# Antibody contacts with a Paracoccus Hpt domain

A phenylalanine juts from one helix of the target, an Hpt domain-containing protein from an unclassified Paracoccus, with a histidine beside it and a glutamate on a neighbouring helix. The binder facing this site is an antibody Fv. Nothing here is assayed: all structures and effects on binding are model predictions.

Target: MLDWGRIHELREEVGEDEFSLILDLFLDEVEGVVMRLAGREPARLASDLHFLVGCARNLGFRSFDRICVRSERLACNDRADEIRLDELIACYASSKRALFQGLQADQLGEGRWRA

Starting Fv: VH: QVQLQQSGAELVKPGASVKLSCKASGYNFLVYPLYWVKQRPGQGLEWIGEINPLNGKTNFNEKFKSKATLTVDKSSSTAYMQLSSLTSEDSAVYYCTRDAPNEYWGQGTLVTVSA VL: DIQMTQSPASLSVSVGETVTITCRASENIGKYLAWYQQKQGKSPQLLVYAASDLEDGVPSRFSGSGSGTQYSLKINSLQSEDFGSYYCQHFSDDSRTFGGGTKLEIK

Modelled complex:
């Protein structure tokens, strides 16, 4: 579901002090787009999916990246009716939950051997 | 509102280098990749490359890999493109842009290479 | 690299006419195609995403169509502010090649 190697790389790239803020900024942008896709007739379907692929890769959301890539390809090949937006939204929610559960485990495991 | 403010016109000699800047404002600089585009006088648009402001990773049009160097300064929300070993073929307007496809454009920087 | 062949290179037309600009890709790019308008002395502006999706604020007289390797931008009932240059671009892979452009001039 998650690429923890990428998530740890992200933490190093932005620094410990900024990690929580940058993560929140990314998630706020993603959730704004996800809410727009949940609308009755998404006006910017292909462009929104393309943006989500980029964000998913930055965040290490491996499963979400895959479903966004598949959905974008469907939209760009006249197969938008086959896109399971409910599965995409659920995958995002599960990815976010797994991320914060893993980050909380790191906080409780202060001094982890594999730093 | 999203703004990409580019540096002023450059008049340079063949063989020199020049560094162009693009200051971003009105959005979360680290979330969105930045792109550079070349337009020679009376000619079309050429994609140069992109940079992920989060980690500095780049992707280039093969034609420009040895010509252009892309960097960012996170603290000033500014992207840079350095052009090296300038020739008359490098005389052009250079744009920085955001998104793919390019929804937001800077005003362009004219570079003139003249003996 | 995927090459984009755009035609015509220029058109001389009057206000109120209907214009069609075409773009051909060297490979199948599905709907991974965008259209831009560039007015004289200005930066390009995105008009159409994904071959047919109009950007916010783009007048309905513009329409994009096509898939695979053949694409069109149509401008119905042309207005004076529509004169300028038009470019297609694929974004099917990292090459992101632009078409050669179409200059639309007042007759």
């Amino acid at each position: 579901m998650l690429d923890w190697g990428r998530i740890h790389e992200l933490r190093e790239e932005v620094g410990e002090d900024e990690f929580s803020l940058i993560l929140d900024l990314f998630l706020d942008e993603v959730e704004g787009v996800v809410m727009r896709l949940a609308g009755r007739e998404p006006a910017r379907l292909a462009s929104d999916l393309h943006f989500l692929v980029g964000c998913a890769r930055n965040l290490g959301f491996r499963s979400f990246d895959r479903i966004c890539v598949r959905s974008e390809r469907l939209a760009c090949n006249d197969r938008a009716d086959e896109i399971r937006l409910d599965e995409l939204i659920a995958c995002y929610a599960s990815s976010k939950r797994a991320l914060f559960q893993g980050l909380q485990a790191d906080q409780l495991g202060e001094g982890r051997w594999r730093a | 509102q999203v703004q990409l403010q580019q540096s002023g016109a450059e008049l340079v000699k063949p063989g020199a280098s020049v560094k162009l800047s693009c200051k971003a404002s009105g959005y979360n600089f680290l979330v969105y990749p930045l792109y550079w585009v070349k337009q020679r006088p009376g000619q079309g648009l050429e994609w140069i490359g992109e940079i992920n402001p989060l980690n500095g990773k780049t992707n280039f049009n093969e034609k420009f890999k040895s010509k252009a160097t892309l960097t960012v300064d996170k603290s000033s929300s500014t992207a840079y493109m350095q052009l090296s070993s300038l020739t008359s073929e490098d005389s052009a307007v250079y744009y920085c842009t955001r998104d793919a496809p390019n929804e937001y454009w800077g005003q362009g920087t004219l570079v003139t290479v003249s003996a | 690299d995927i090459q984009m062949t755009q035609s015509p290179a220029s058109l001389s037309v009057s206000v109120g006419e209907t214009v069609t600009i075409t773009c051909r890709a060297s490979e199948n790019i599905g709907k991974y195609l965008a259209w831009y308008q560039q007015k004289q002395g200005k930066s390009p502006q995105l008009l159409v995403y994904a071959a047919s999706d109009l950007e916010d604020g783009v007048p309905s007289r513009f329409s994009g169509s096509g898939s695979g390797t053949q694409y069109s931008l149509k401008i119905n009932s042309l207005q004076s502010e529509d004169f300028g240059s038009y470019y297609c671009q694929h974004f099917s892979d990292d090459s992101r090649t632009f078409g050669g452009g179409t200059k639309l001039e007042i007759k």

HC and LC mark heavy- and light-chain residues, numbered sequentially along each chain; unprefixed residues belong to the target. Each design modifies the template, the best binder so far.

## Design 1

Put simply, HC N55T, HC N102D and LC D93Y are predicted to make the binder stick more tightly. LC Y93 lies against H50, V53 and E72 and hydrogen-bonds to E72, where aspartate had no stable contact. HC D102 forms new salt bridges with R36 and R44, while HC T55 touches E13 without the former hydrogen bond. The pose shifts: HC P101 meets F51, and R44 trades HC E103 for LC D56. All three replacements enter the template, their contributions unresolved.

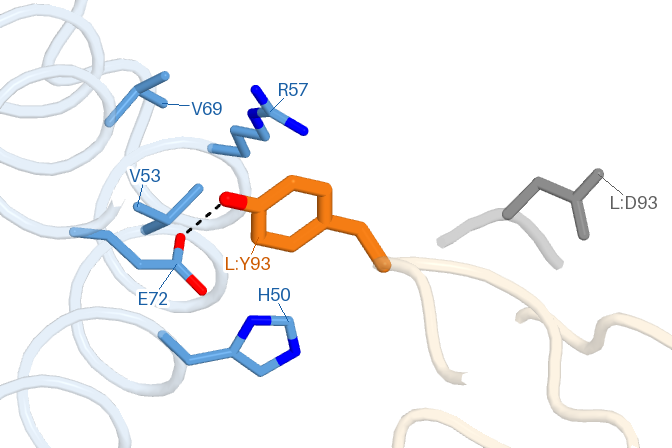
LC D93Y near H50, V53, R57, V69 and E72, overlaid on the new pose, with the old side chain gray, the new orange and target residues blue. These views use one predicted model apiece and draw its polar contacts as dashes; a bond that most other predictions lack is treated as absent in the text.

## Design 2

With HC N28R, HC N52Y and LC Y93G, predicted affinity falls far below the template's. HC R28 gains salt bridges to D28 and E29, but HC Y52 exchanges a hydrogen bond to N58 for contact with G54, and LC G93 only grazes H50. The losses apparently outweigh the new charge pairs.

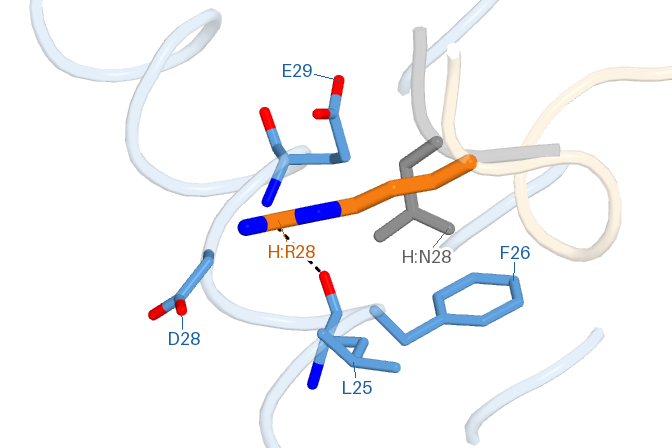
HC N28R beside L25, F26, D28 and E29.

## Design 3

The HC V31A, LC Y93S variant's modelled engagement likely fades sharply. No reliable pose emerges. Both side chains shrink, plausibly leaving gaps at F26 and F51 and at H50 and V53.

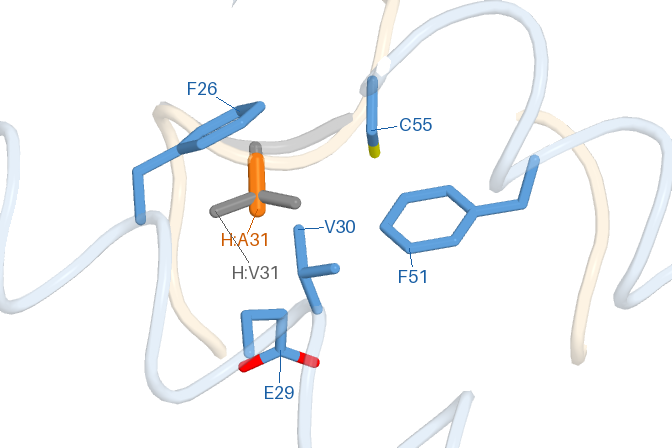
HC V31A with F26, E29, V30, F51 and C55.

## Design 4

Predicted binding after HC Y32I, HC P101G and LC Y93R: greatly reduced. The model cannot place this binder with confidence. Possible causes are the removal of two rings that meet F51 and of the tyrosine hydrogen bonds to E29 and E72.

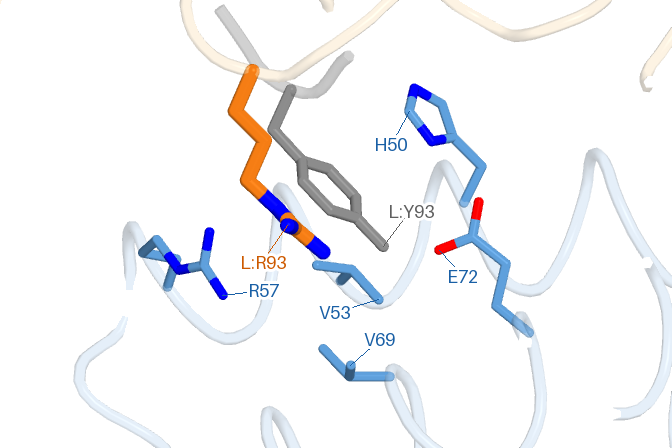
LC Y93R with H50, V53, R57, V69 and E72.

## Design 5

LC Y49R, LC D56R and LC Y93Q are expected to leave the binder sticking about as before. LC R49 hydrogen-bonds to S47, which tyrosine rested against, but brings positive charge near R44. LC R56 loses the R44 salt bridge, and LC Q93 only brushes H50 and R57. The contacts do not explain why this is tolerated. The template stays.

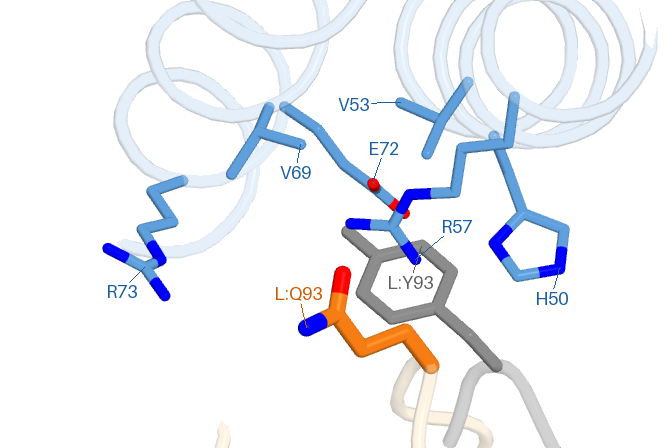
LC Y93Q with H50, V53, R57, V69, E72 and R73.

## Design 6

With HC V31T and HC L54Y, computed affinity drops steeply. The pose is uncertain. Threonine would put a hydroxyl beside F26 and F51, while tyrosine may crowd the leucine's nonpolar niche among L10, V14 and F26.

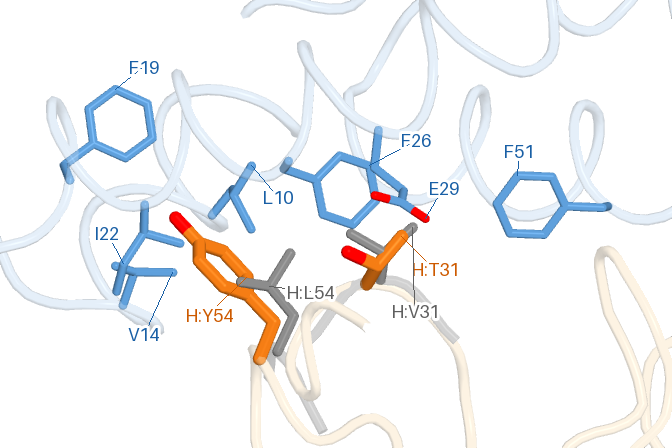
HC V31T and HC L54Y on the earlier pose, near L10, V14, F26 and F51.

## Design 7

The HC L54T, LC F91L variant's predicted engagement weakens greatly. No dependable placement is found. Threonine may be too small and polar for L10, V14 and F26, and LC L91 lacks the aromatic ring that meets H50.

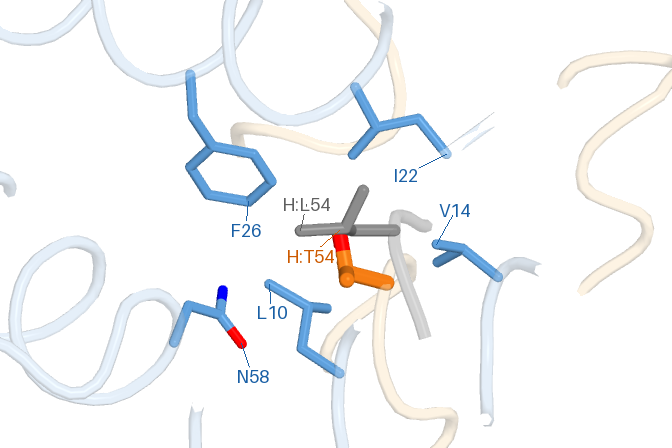
HC L54T among L10, V14, I22, F26 and N58.

## Design 8

Modelled binding after HC Y32F, HC L54I and LC F91W: reduced. HC F32 still touches E29 and F51 but has no hydroxyl to bond with E29. HC I54 keeps leucine's partners, and LC W91 reaches beyond H50 to E72 and C76. The missing hydrogen bond may matter, though the salt bridge from LC D56 to R44 also disappears.

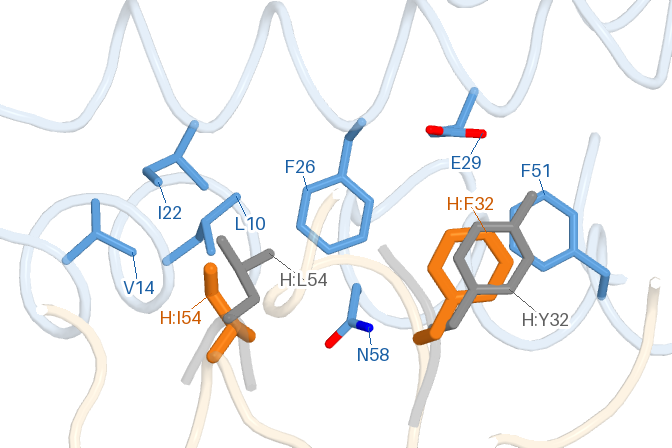
HC L54I and HC Y32F near L10, V14, F26, E29 and F51.

## Design 9

Put simply, LC G30D and LC D53S make the binder stick more tightly in the model. LC S53 keeps aspartate's contact with A43 and adds a hydrogen bond to its backbone, a role suited to a small hydroxyl. HC A100 also meets S47. LC D30 has no lasting partner where glycine skimmed C76, so serine seems the likelier contributor, though it is not tested alone. Both replacements join the template.

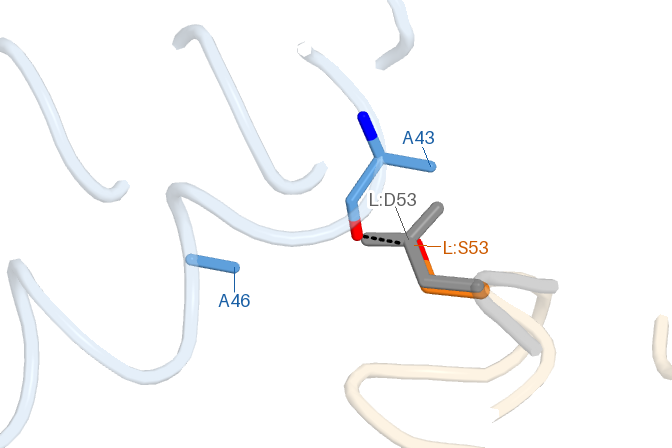
LC D53S beside A43 and A46.

## Design 10

With HC T55I, LC L54F and LC Y93L, predicted affinity decreases. LC L93 still covers H50, V53 and R57 but cannot hydrogen-bond to E72. LC F54 loses a backbone hydrogen bond to R44. HC I55 stays against E13, while nearby HC K57 loses its salt bridges to E9 and E13. Any of these polar losses could contribute.

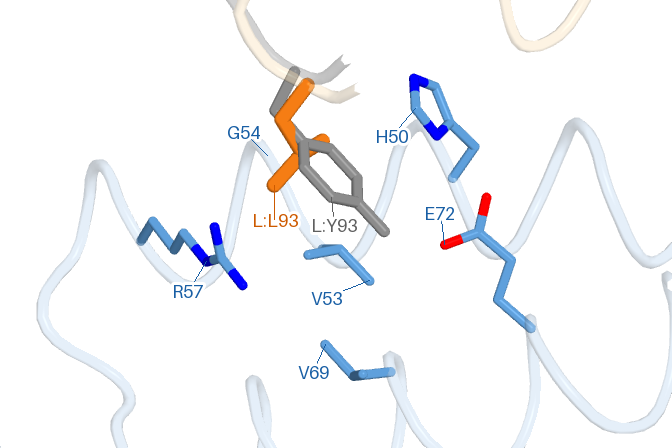
LC Y93L with H50, V53, G54, R57, V69 and E72.

## Design 11

The HC L54D, LC Y49H, LC S92R variant's computed engagement likely fades drastically. The binder adopts a different pose. HC D54 leaves the patch of L10, V14, I22 and F26, plausibly because burying a charge there is costly. LC H49 moves from A46 and S47 to R62, D65 and R66, while LC R92 makes only glancing contact, as serine did.

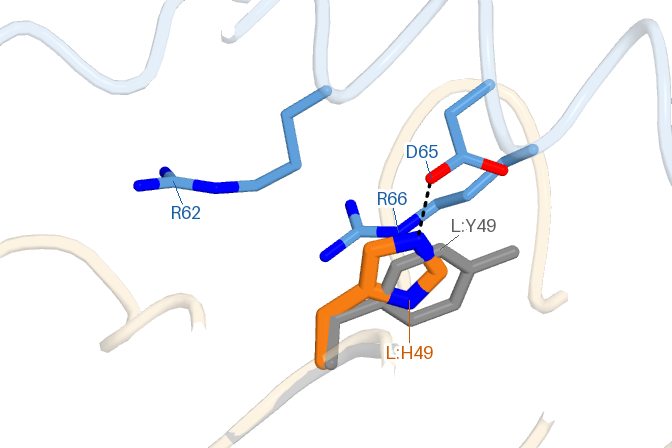
LC Y49H overlaid on the new pose, beside R62, D65 and R66.

## Design 12

Expected binding after HC Y32I and LC S92W: much reduced. No trustworthy pose results. Isoleucine cannot reproduce tyrosine's hydrogen bond to E29 or its ring against F51, and tryptophan may be too bulky near H50.

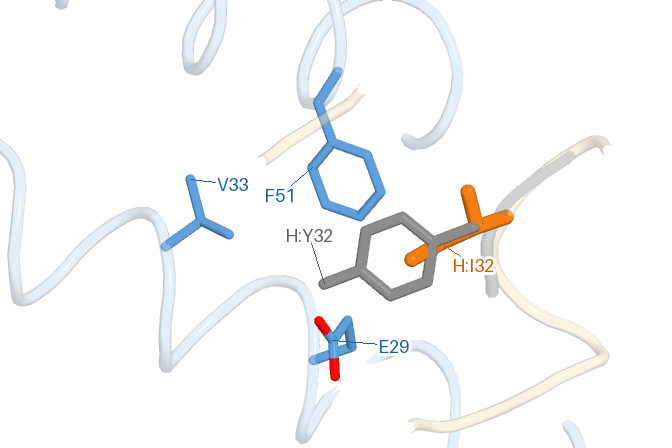
HC Y32I with E29, V33 and F51.

## Design 13

LC K31I and LC E55I are predicted to make the binder stick less tightly. LC I31 exchanges a hydrogen bond to N77 for contact with C76, and LC I55 grazes A43 instead of R44. LC S53 and LC D56 lose their bonds to A43 and R44. New links from HC P101 to R44 and LC D30 to R73 apparently do not compensate.

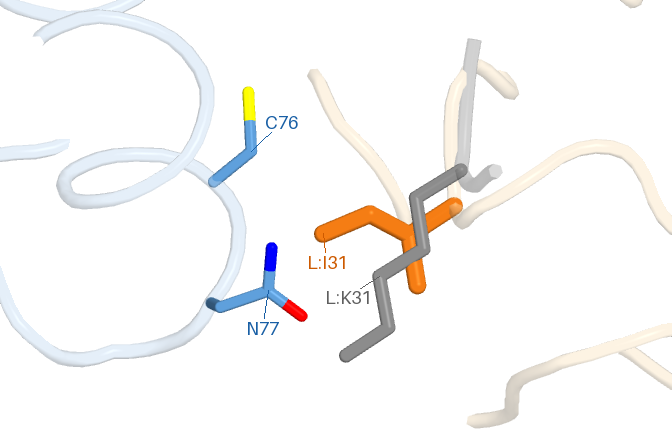
LC K31I beside C76 and N77.

## Design 14

With HC L30I, LC S52T and LC Y93N, modelled affinity falls below the template's. HC I30 adds L25 to its I22 contact, and LC T52 gains a hydrogen bond to D78. However, the shorter LC N93 keeps none of tyrosine's contacts with H50, V53, R57 and E72, the most visible loss.

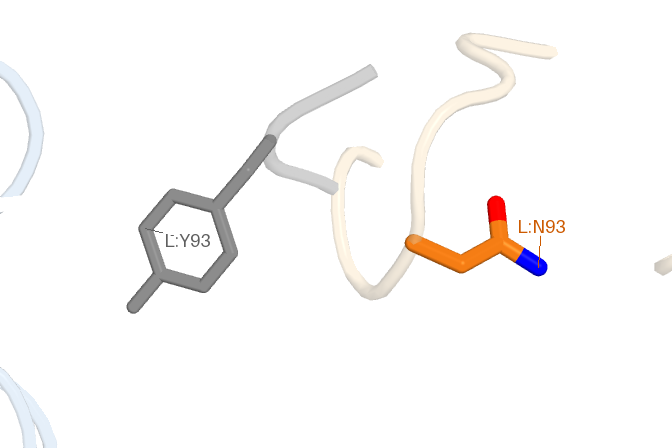
LC Y93N overlaid on the new pose, with no target residue close enough to draw.

## Design 15

The HC L30G, HC V31T variant's predicted engagement drops sharply. Its placement is unresolved. Glycine removes the side chain touching I22 and may loosen the loop, while threonine again brings polarity toward F26 and F51.

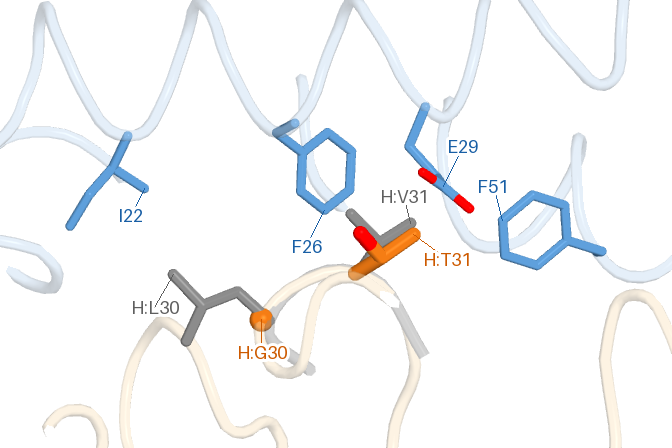
HC V31T and HC L30G on the earlier pose, near I22, F26, E29 and F51.

## Design 16

Computed binding after HC V31L and LC S53D: greatly reduced. HC L31 retains F26 and E29 but loses F51, and LC D53 gives up the hydrogen bond to A43. The salt bridge from HC D102 to R36 also goes. Leucine is nonpolar like valine, so shape may matter as well as hydrophobicity.

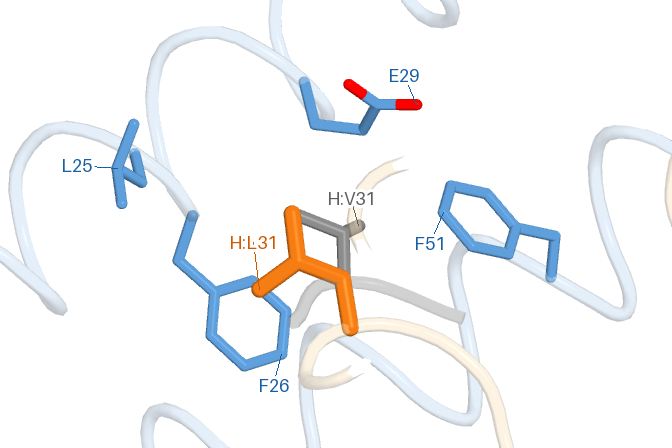
HC V31L with L25, F26, E29 and F51.

## Design 17

Put simply, HC V31F, HC A100L and LC K31R are expected to make the binder stick more tightly. HC F31 leaves F51 but spreads across I22, L25, F26 and E29. HC L100 extends from S47 to H50 and F51, perhaps covering what valine vacates. LC R31 replaces lysine's hydrogen bond to N77 with one to the C76 backbone and forms a salt bridge with D78. LC D30 also pairs with R73, and LC Y32 bonds to E72. All three replacements enter the template and share the credit.

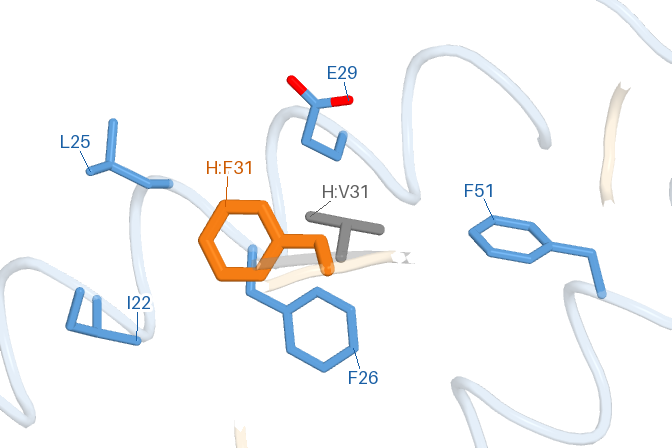
HC V31F with I22, L25, F26, E29 and F51.

## Design 18

With HC L30Y, HC P101W and LC F91T, predicted affinity decreases steeply. HC Y30 meets I22 more fully, but HC W101 faces S47 and H50 instead of F51, and LC T91 loses H50. HC Y32 also lets go of E29, suggesting that the added bulk disturbs neighbouring contacts.

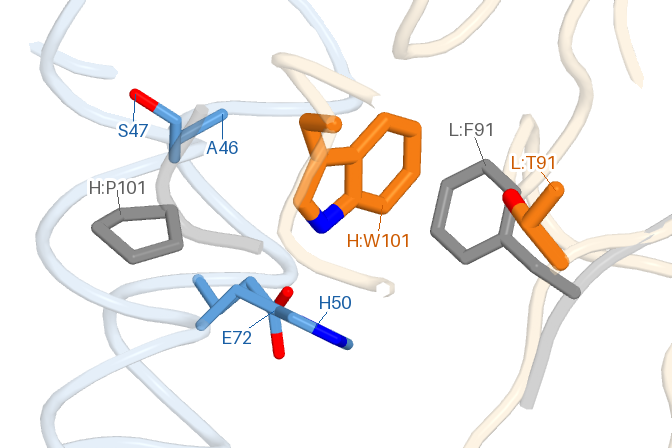
HC P101W and LC F91T overlaid on the new pose, near A46, S47, H50 and E72.

## What the target favors

Design 17 is the best overall, with a confidently modelled interface and far better predicted binding than the start. It carries HC V31F, HC N55T, HC A100L, HC N102D, LC G30D, LC K31R, LC D53S and LC D93Y.

Final Fv: VH: QVQLQQSGAELVKPGASVKLSCKASGYNFLFYPLYWVKQRPGQGLEWIGEINPLTGKTNFNEKFKSKATLTVDKSSSTAYMQLSSLTSEDSAVYYCTRDLPDEYWGQGTLVTVSA VL: DIQMTQSPASLSVSVGETVTITCRASENIDRYLAWYQQKQGKSPQLLVYAASSLEDGVPSRFSGSGSGTQYSLKINSLQSEDFGSYYCQHFSYDSRTFGGGTKLEIK

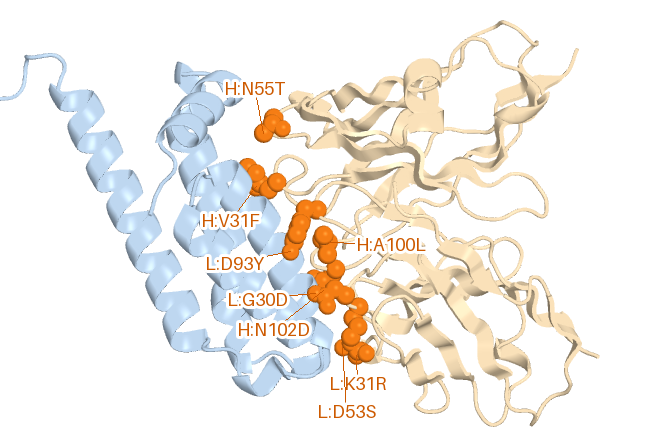
The final complex, with the target pale blue, the binder pale orange and side chains that differ from the start as orange spheres.

Because replacements always come in groups, single-position preferences are inferences. The predictions favor nonpolar side chains fitted to the helices: HC L54 against L10, V14 and F26, HC F31 across I22, L25 and F26, HC L100 and HC P101 at F51, and LC F91 at H50. Tyrosine suits places where a ring can rest on the surface while its hydroxyl reaches a glutamate, as HC Y32 does at E29 and LC Y32 and LC Y93 do at E72. One variant lacking LC Y93 nevertheless holds level.

Around the rim, the predictions favor complementary charges: HC D102 at R36 and R40, LC D56 at R44, LC D30 at R73, LC R31 at D78 and HC K57 at E13. The small LC S53 suits the A43 backbone. They disfavor combinations that put polar residues at HC 54, put alanine, threonine or leucine at HC 31, replace HC P101 or LC F91, or remove the tyrosine at HC 32.